Researcher: The target is a plasmid stabilization protein from Bacteroidota, and the site is a mostly helical surface.

The target sequence is: MKYQIIWSDFSDQQLNEIFDYYSKKVNKRTATKIIQKILSEVIILEKTPFAGQIENTLTDRKISYRYLVCNSYKIIYSIIENEQLIRIADIFDTRQNPTKIEREK

The starting binder, a nanobody numbered sequentially along its chain, is: QVQLQESGGGLVQAGGSLRLSCAASGFTFSDAIMGWYRQAPGKEREFVAWIFLGNVRIYADSVKGRFTISRDNAKNTVYLQMNSLKPEDTAVYYCARQDLGDDDDYIYWGQGTQVTVSS

Predicted complex (target, then binder):
């Protein structure tokens, strides 16, 4: 059984920001490789939607979130089982902004 | 061997639309990073758009909201829908494929198709 990956507007924006950042900081080649690596990890969820760890800082919300780690990037997602969808909610670099992931408690 | 053939260029008035196509062969299309670059006379070739695995799309700031990249894996074709065209969009548009090889990144280029936007 194969789930479909969908990207929230916010996660799409985060991908574009990652691409722009590395395009300027290094070059477009490096930016492209980083995006491709993230996407290669995300696509694995199509067949293994529960592979990510539970995001403990969001356990008191209506939506159950999970995450994957790709190098320094944390990829936050949720599973919509009744539609066989995986929604990517956020992507960020934990090394550059380790306090950016603020969760309501 | 990689082959990229663009089509759909032409002359259009400002505010108009064009749809570019790029027929591709010689590689596994569905896994490729495909895109568009453009080169205006006397300028360097500049990035326009990439479409990645899973149809993730990334655009240059100058075209965001006006251009849409898409692909049809069954036809091995990538498209660029260009809306709200401006004279500044006048350029030769090149289909591109990025090779993620070991030591050198190659961008494979098509022959280009001319887009001319008259004011």
């Amino acid at each position: 059984m194969k789930y479909q990956i969908i990207w929230s507007d916010f996660s799409d924006q985060q991908l574009n920001e990652i691409f722009d950042y590395y395009s300027k900081k290094v070059n477009k080649r490096t930016a492209t490789k980083i995006i491709q690596k993230i996407l290669s990890e995300v696509i694995i969820l199509e067949k293994t939607p529960f592979a990510g760890q539970i995001e403990n800082t969001l356990t008191d919300r209506k939506i159950s979130y999970r995450y994957l780690v790709c190098n320094s990037y944390k990829i936050i997602y949720s599973i919509i089982e009744n539609e066989q969808l995986i929604r990517i909610a956020d992507i960020f670099d934990t090394r550059q902004n380790p306090t950016k992931i603020e969760r309501e408690k | 061997q990689v082959q990229l053939q663009e089509s759909g260029g032409g002359l259009v008035q400002a505010g108009g639309s064009l749809r570019l196509s790029c027929a591709a062969s010689g590689f596994t299309f569905s896994d490729a990073i495909m895109g568009w670059y453009r080169q205006a006379p006397g300028k360097e070739r500049e990035f326009v758009a990439w479409i990645f695995l899973g149809n993730v799309r990334i655009y240059a700031d100058s075209v965001k909201g006006r251009f849409t990249i898409s692909r049809d894996n069954a036809k091995n074709t990538v498209y660029l829908q260009m809306n709200s065209l401006k004279p500044e969009d006048t350029a030769v548009y090149y289909c591109a494929r990025q090779d993620l090889g070991d030591d050198d990144d190659y961008i494979y280029w098509g022959q280009g198709t001319q887009v001319t936007v008259s004011s």

How do they meet?

Modeller: All structures and binding effects here are computed, not measured. The binder's CDR2 loop covers hydrophobic target residues, including Phe19, Ile35 and Leu39, while CDR1 and CDR3 meet target Thr32 and Gln36. Each variant is made from the working design, the best so far.

Researcher: Do Ile33Gln and Arg57Asn make it a weaker binder?

Modeller: Yes, it is predicted to be weaker, with no reliable pose. In CDR1, Ile33 originally rests against target Thr32 and Gln36, while CDR2's Arg57 only grazes target Asn16. Losing the nonpolar packing may matter, but the two mutations can't be separated.

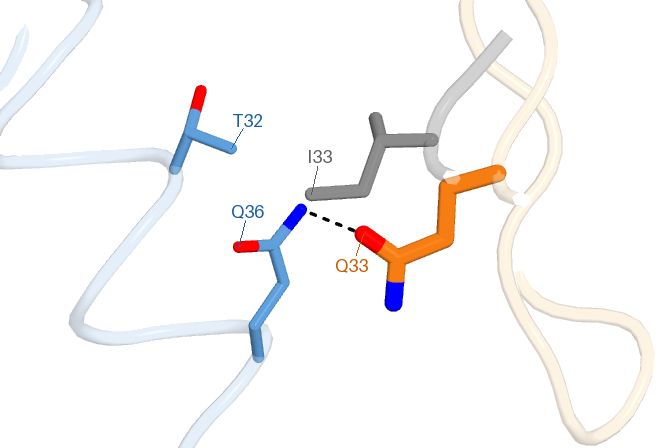
Ile33Gln is shown with the old side chain gray, the new one orange, and target Thr32 and Gln36 blue. The close-ups each come from a single predicted structure, whose polar contacts are dashed; the text goes by what most predictions agree on, which may be fewer bonds.

Researcher: True or false: Ile33Tyr with Phe52Tyr would cost some binding.

Modeller: True, binding is predicted to drop, and the pose is uncertain. CDR2's Phe52 starts against target Thr32, Ile35 and Leu39. An added hydroxyl there, or a bulky ring at binder position 33, may fit the helix poorly.

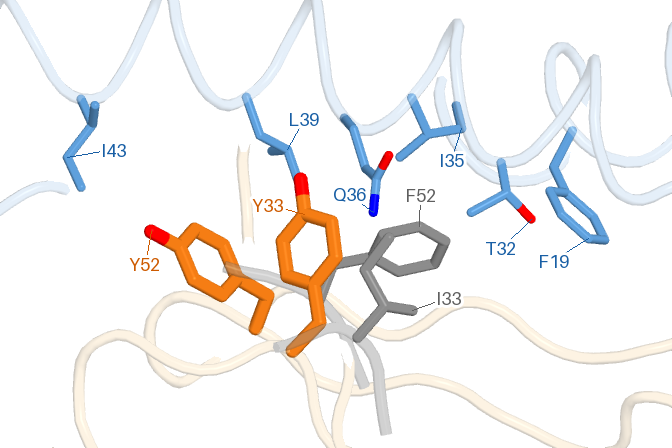
Phe52Tyr and Ile33Tyr are shown with target Thr32, Ile35, Gln36 and Leu39.

Researcher: Tell me if Tyr106Arg compromises binding.

Modeller: It doesn't; it strengthens predicted binding and enters the working design. Neither side chain at this CDR3 position steadily touches the target. Elsewhere, binder Lys64 gains a salt bridge to target Asp20, and binder Ile58 meets target Asn16, so the benefit may be indirect.

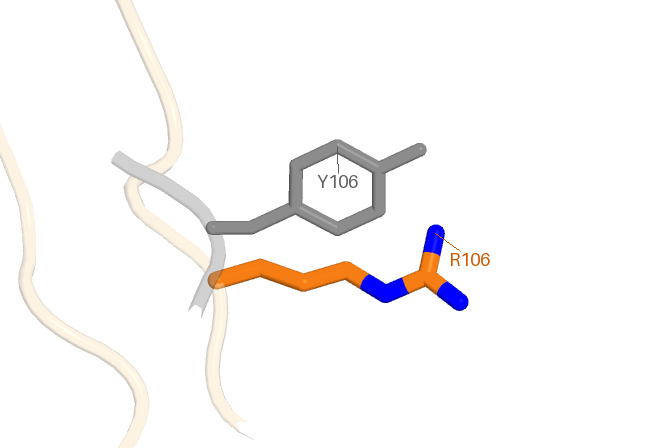
Tyr106Arg is shown with no target residue close enough to draw.

Researcher: After Gln98Met and Asp103Tyr, does binding go down?

Modeller: Yes, predicted binding falls sharply. In CDR3, methionine presses against target Thr32, which glutamine only brushes, while position 103 makes no lasting contact either way. Binder Val56 loses target Leu15. These small changes don't readily explain so large a loss.

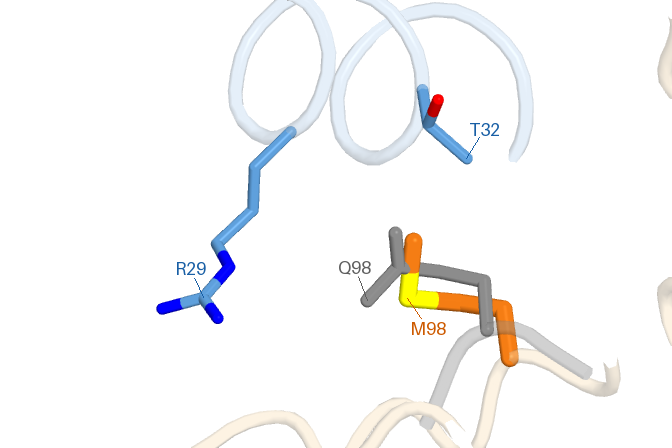
Gln98Met is shown beside target Arg29 and Thr32.

Researcher: Would Ile33Glu with Ile58Val make binding worse or better?

Modeller: Worse, in the prediction. The glutamate hydrogen-bonds to target Gln36 but gives up Thr32, while the CDR2 valine keeps isoleucine's contacts with target Asn16 and Phe19. Binder Tyr37 gains a hydrogen bond to target Lys28, but binder Trp50 loses target Phe19 and Thr32, and binder Leu53 loses target Ile43. The new polar contacts apparently don't repay those losses.

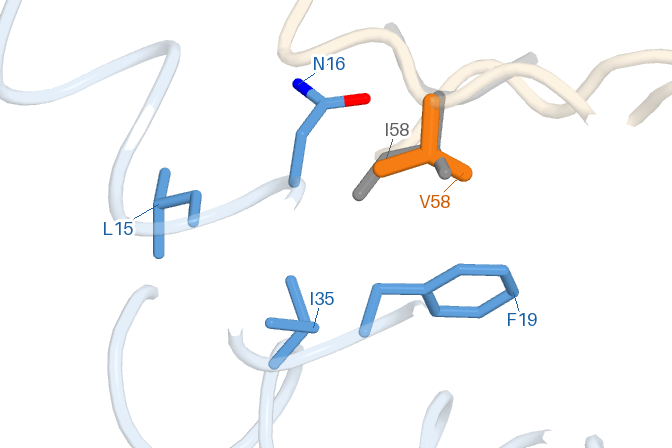
Ile58Val is shown among target Leu15, Asn16, Phe19 and Ile35.

Researcher: Good or bad for binding: Ile107Thr?

Modeller: Bad, as computed. This CDR3 position has no stable target contact before or after. Binder Ile58 picks up target Ile35, but the salt bridge from binder Lys64 to target Asp20 disappears, which may be the cost.

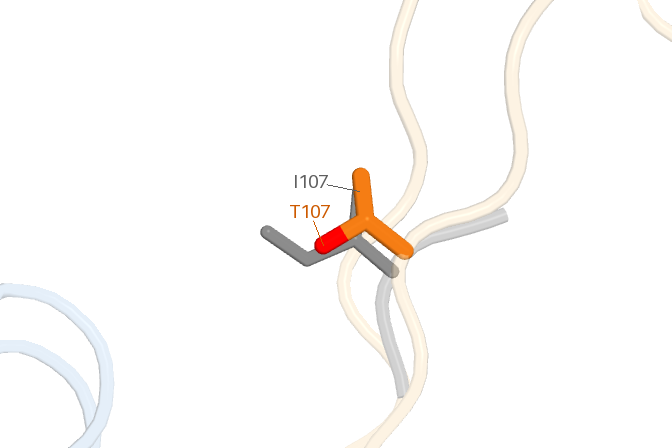
Ile107Thr is shown with no target residue nearby.

Researcher: Does Leu100Pro weaken the binder?

Modeller: Yes, weaker binding is predicted. CDR3's Leu100 lies across target Thr32, Lys33 and Gln36, and proline holds none of them. Binder Phe52 also loses target Gln36. Leucine can cover the carbon portions of these polar side chains, whereas proline probably lacks the reach and constrains the loop.

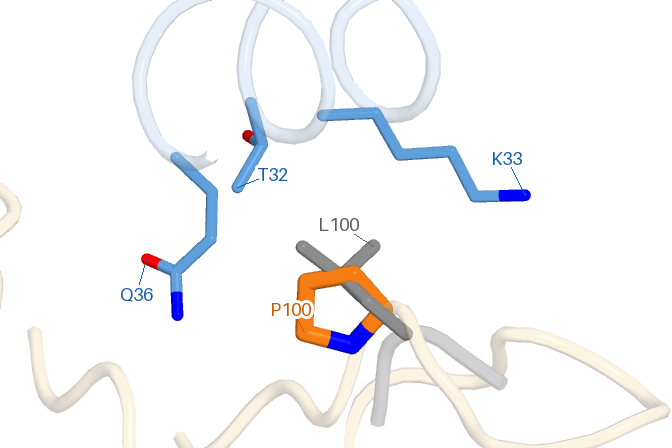
Leu100Pro is shown beside target Thr32, Lys33 and Gln36.

Researcher: True or false: Phe52Thr with Gln98His would cost binding.

Modeller: True, the predicted loss is large, and no convincing pose emerges. Binder Phe52 spans target Thr32, Ile35, Gln36 and Leu39, whereas binder Gln98 hardly reaches Thr32. Threonine is probably too small to replace the ring, though histidine may contribute too.

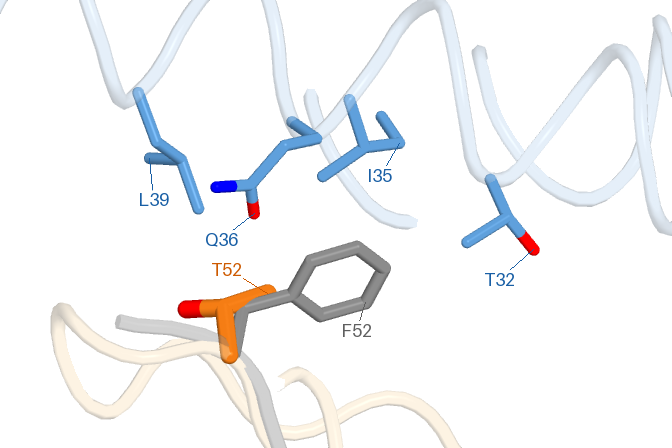
Phe52Thr is overlaid on the earlier pose, with target Thr32, Ile35, Gln36 and Leu39.

Researcher: Tell me whether Leu53Asp compromises binding.

Modeller: Yes, modelled binding suffers. In CDR2, leucine sits against target Leu39 and Ile43, which aspartate scarcely reaches. A short, charged side chain is probably a poor partner for that greasy patch.

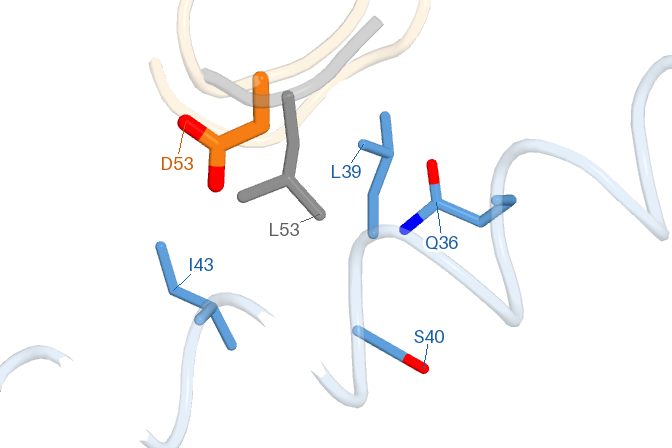
Leu53Asp is shown near target Leu39 and Ile43.

Researcher: With Trp50Leu and Leu53Ile, does binding fall?

Modeller: No, predicted binding stays about level, and the working design is unchanged. At CDR2 position 50, leucine keeps target Phe19 but cannot make tryptophan's hydrogen bond to target Thr32. Binder Ile53 only skims target Gln36 and Leu39, and binder Val56 loses target Leu15. That hydrogen bond seems dispensable, at least in this pairing.

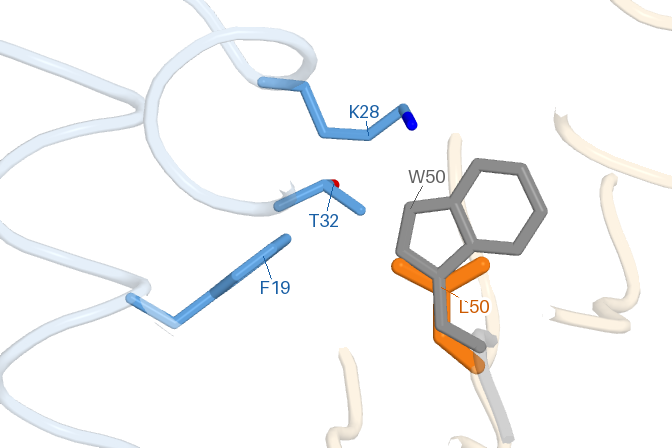
Trp50Leu is shown with target Phe19, Lys28 and Thr32.

Researcher: Hypothetically, would Gln98Trp make binding worse or better?

Modeller: Far worse, by prediction. Tryptophan touches more than glutamine does, leaning on target Arg29 and Thr32. However, binder Trp50 loses its hydrogen bond to Thr32, and binder Phe52 loses target Gln36. The bulky ring may unsettle its neighbours' fit.

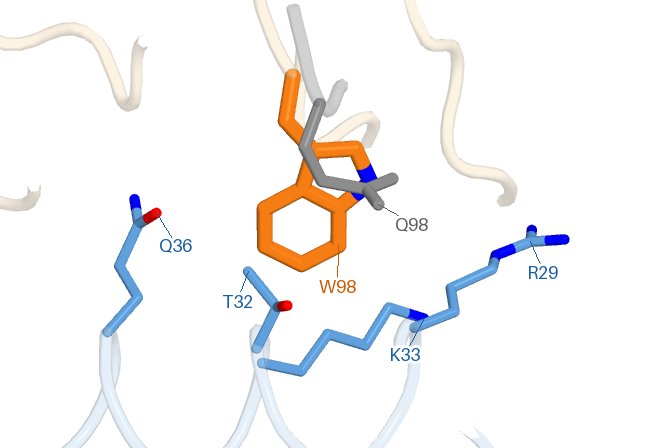
Gln98Trp is shown beside target Arg29, Thr32, Lys33 and Gln36.

Researcher: Is Phe52Tyr alone good or bad for binding?

Modeller: Very bad, as modelled. The pose shifts, and the ring leaves target Thr32, Ile35 and Gln36 to lie on Leu39 and Ile43. Binder Phe47 loses target Lys28, and binder Trp50 trades target Phe19 and Thr32 for Ile35. Binder Asp31 pairs with target Lys2 but nears the like charge of target Glu46. Burying a hydroxyl without a partner is costly, which may be why tyrosine doesn't stay in phenylalanine's place.

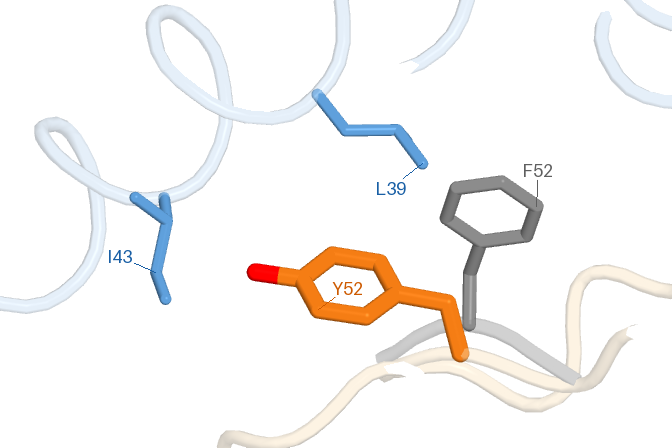
Phe52Tyr is shown in the variant's pose, with target Leu39 and Ile43.

Researcher: Do Arg57Thr and Asp105Glu make a weaker binder?

Modeller: Yes, it is expected to be weaker. CDR3's Asp105 forms salt bridges with target Arg29 and Lys33, but glutamate makes only a backbone hydrogen bond with Arg29. Threonine drops a faint contact with target Asn16, and binder Val56 loses target Leu15. The acid's length may matter as well as its charge, though this pair doesn't isolate it.

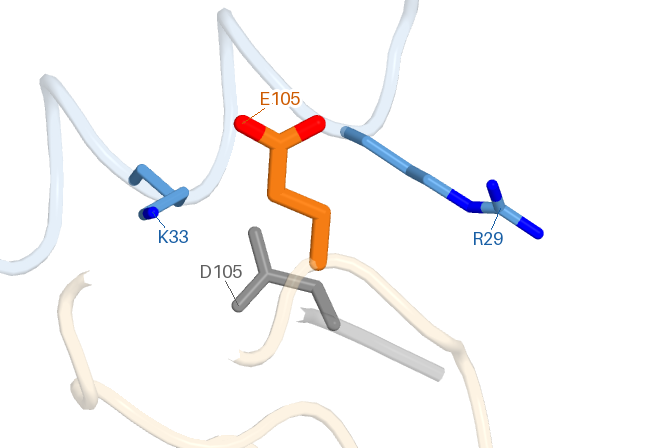
Asp105Glu is shown with target Arg29 and Lys33.

Researcher: True or false: Leu53Val with Leu100Val would lose some binding.

Modeller: True, computed binding declines. Binder Val53 loses target Ile43 and only grazes Leu39, while binder Val100 keeps target Lys33 and Gln36 but loses Thr32. Both remain hydrophobic, so shorter reach at either position is a plausible cause.

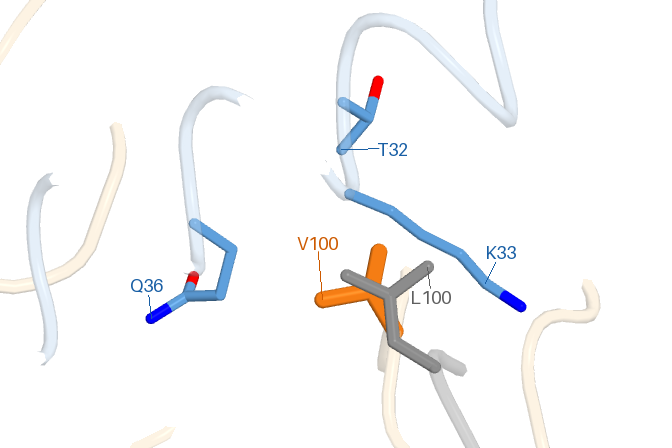
Leu100Val is shown near target Thr32, Lys33 and Gln36.

Researcher: Tell me if Asp105Ala compromises binding.

Modeller: Yes, severely in the prediction, leaving no dependable pose. Alanine removes the carboxylate that pairs with target Arg29 and Lys33, suggesting that these salt bridges anchor CDR3.

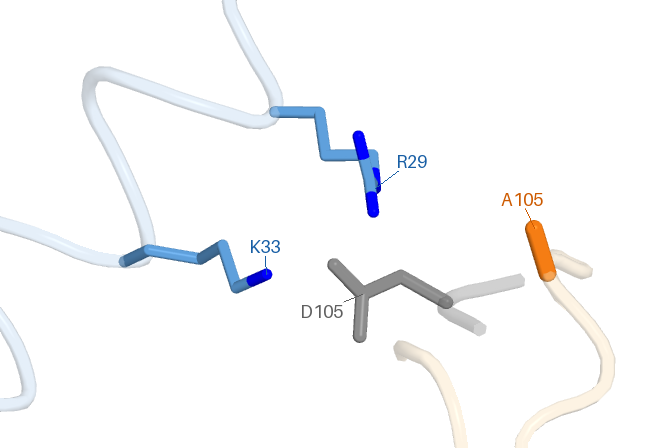
Asp105Ala is overlaid on the earlier pose, with target Arg29 and Lys33.

Researcher: After Met34Ile and Leu53Ile, does binding go down?

Modeller: No, predicted binding goes up, and both mutations join the working design. CDR1 position 34 has no steady target contact either way, and binder Ile53 meets target Leu39 and Ile43 just as leucine does. The contacts don't explain the gain, and neither mutation can take sole credit.

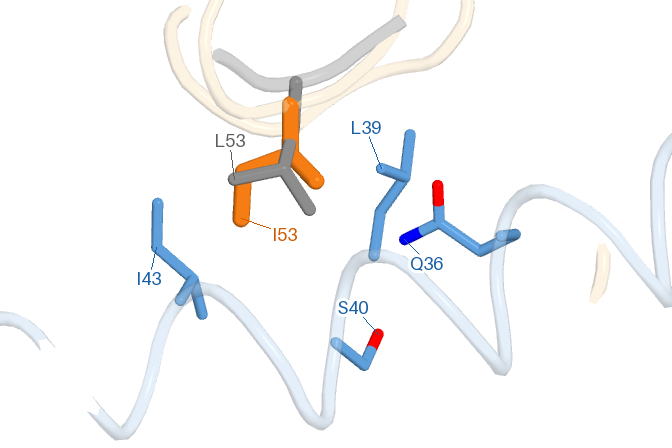
Leu53Ile is shown with target Gln36, Leu39, Ser40 and Ile43.

Researcher: Would Gly54Leu make binding worse or better?

Modeller: Better, as computed, so it is carried forward. Glycine in CDR2 merely brushes target Ile43. Leucine nestles among target Ile5, Trp7, Leu39, Val42 and Ile43, and adds a backbone hydrogen bond with Trp7. It appears to fill a vacant hydrophobic hollow between strand and helix.

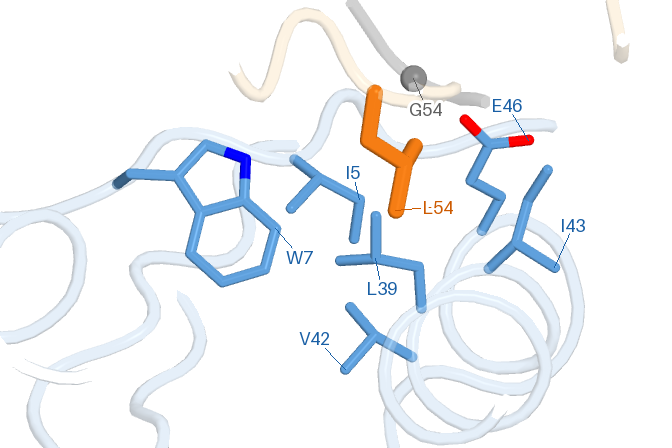
Gly54Leu is shown among target Ile5, Trp7, Leu39, Val42 and Ile43.

Researcher: Good or bad for binding: Phe52Tyr with Ile53Gln?

Modeller: Very bad, in the prediction, and the binder shifts. Tyrosine keeps target Leu39 but trades the ring's other partners for Trp7, while glutamine swaps packing against Leu39 for a hydrogen bond to Trp7. Despite some new contacts, binder Ile33, Phe47 and Trp50 lose target Thr32, Lys28 and Phe19, respectively. This resembles Phe52Tyr alone, though glutamine may add to the harm.

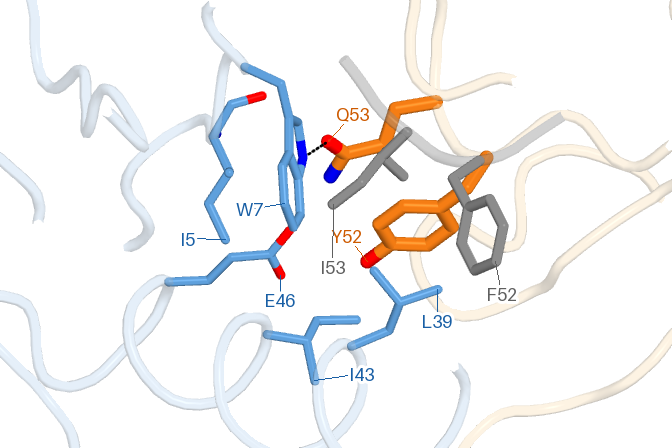
Phe52Tyr and Ile53Gln are shown in the variant's pose, with target Trp7, Leu39 and Ile43.

Researcher: Does Leu54Tyr weaken the binder?

Modeller: Yes, modelled binding is weaker, so leucine stays. Tyrosine keeps target Ile5, Trp7 and Ile43 and hydrogen-bonds to target Glu46, but loses Leu39, Val42 and the backbone bond with Trp7. A flat ring seems to fill the hollow less well than a branched chain.

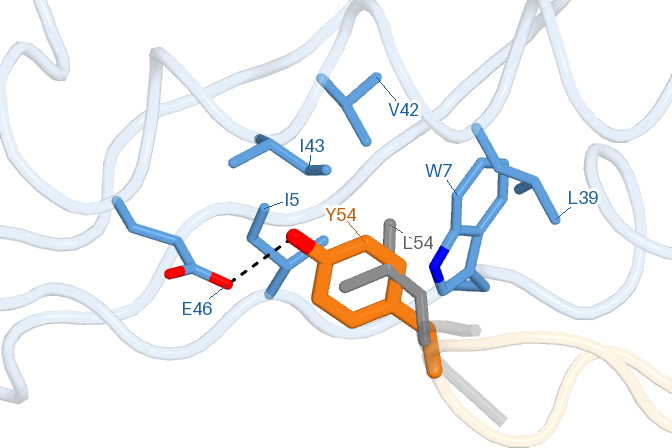
Leu54Tyr is shown with target Ile5, Trp7, Ile43 and Glu46.

Researcher: Which design is best overall?

Modeller: The one carrying Met34Ile, Leu53Ile, Gly54Leu and Tyr106Arg. It is predicted to bind far better than the start, with a confidently modelled interface.

Its sequence is: QVQLQESGGGLVQAGGSLRLSCAASGFTFSDAIIGWYRQAPGKEREFVAWIFILNVRIYADSVKGRFTISRDNAKNTVYLQMNSLKPEDTAVYYCARQDLGDDDDRIYWGQGTQVTVSS

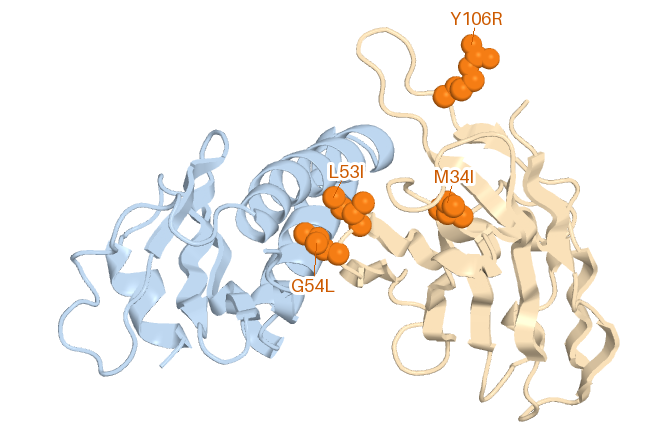
The final complex shows the target in pale blue, the binder in pale orange and the mutated side chains as orange spheres.

Researcher: What does this target want from a binder?

Modeller: The predictions favor a hydrophobic CDR2: phenylalanine at 52 against target Ile35 and Leu39, isoleucine or leucine at 53, and leucine at 54 between strand and helix. Binder Phe47, Trp50 and Ile58 cover target Phe19, and binder Val56 meets target Trp7 and Leu15. Along the helix's polar stretch, they favor nonpolar Ile33 and Leu100 on the binder, with Asp105 facing target Arg29 and Lys33. Binder Arg106 appears to help indirectly.

They disfavor tyrosine at binder positions 52 and 54, short or charged side chains at 53, bulk at 98, proline at 100 and removing the acid at 105. New contacts tend not to improve predicted binding when they displace existing packing.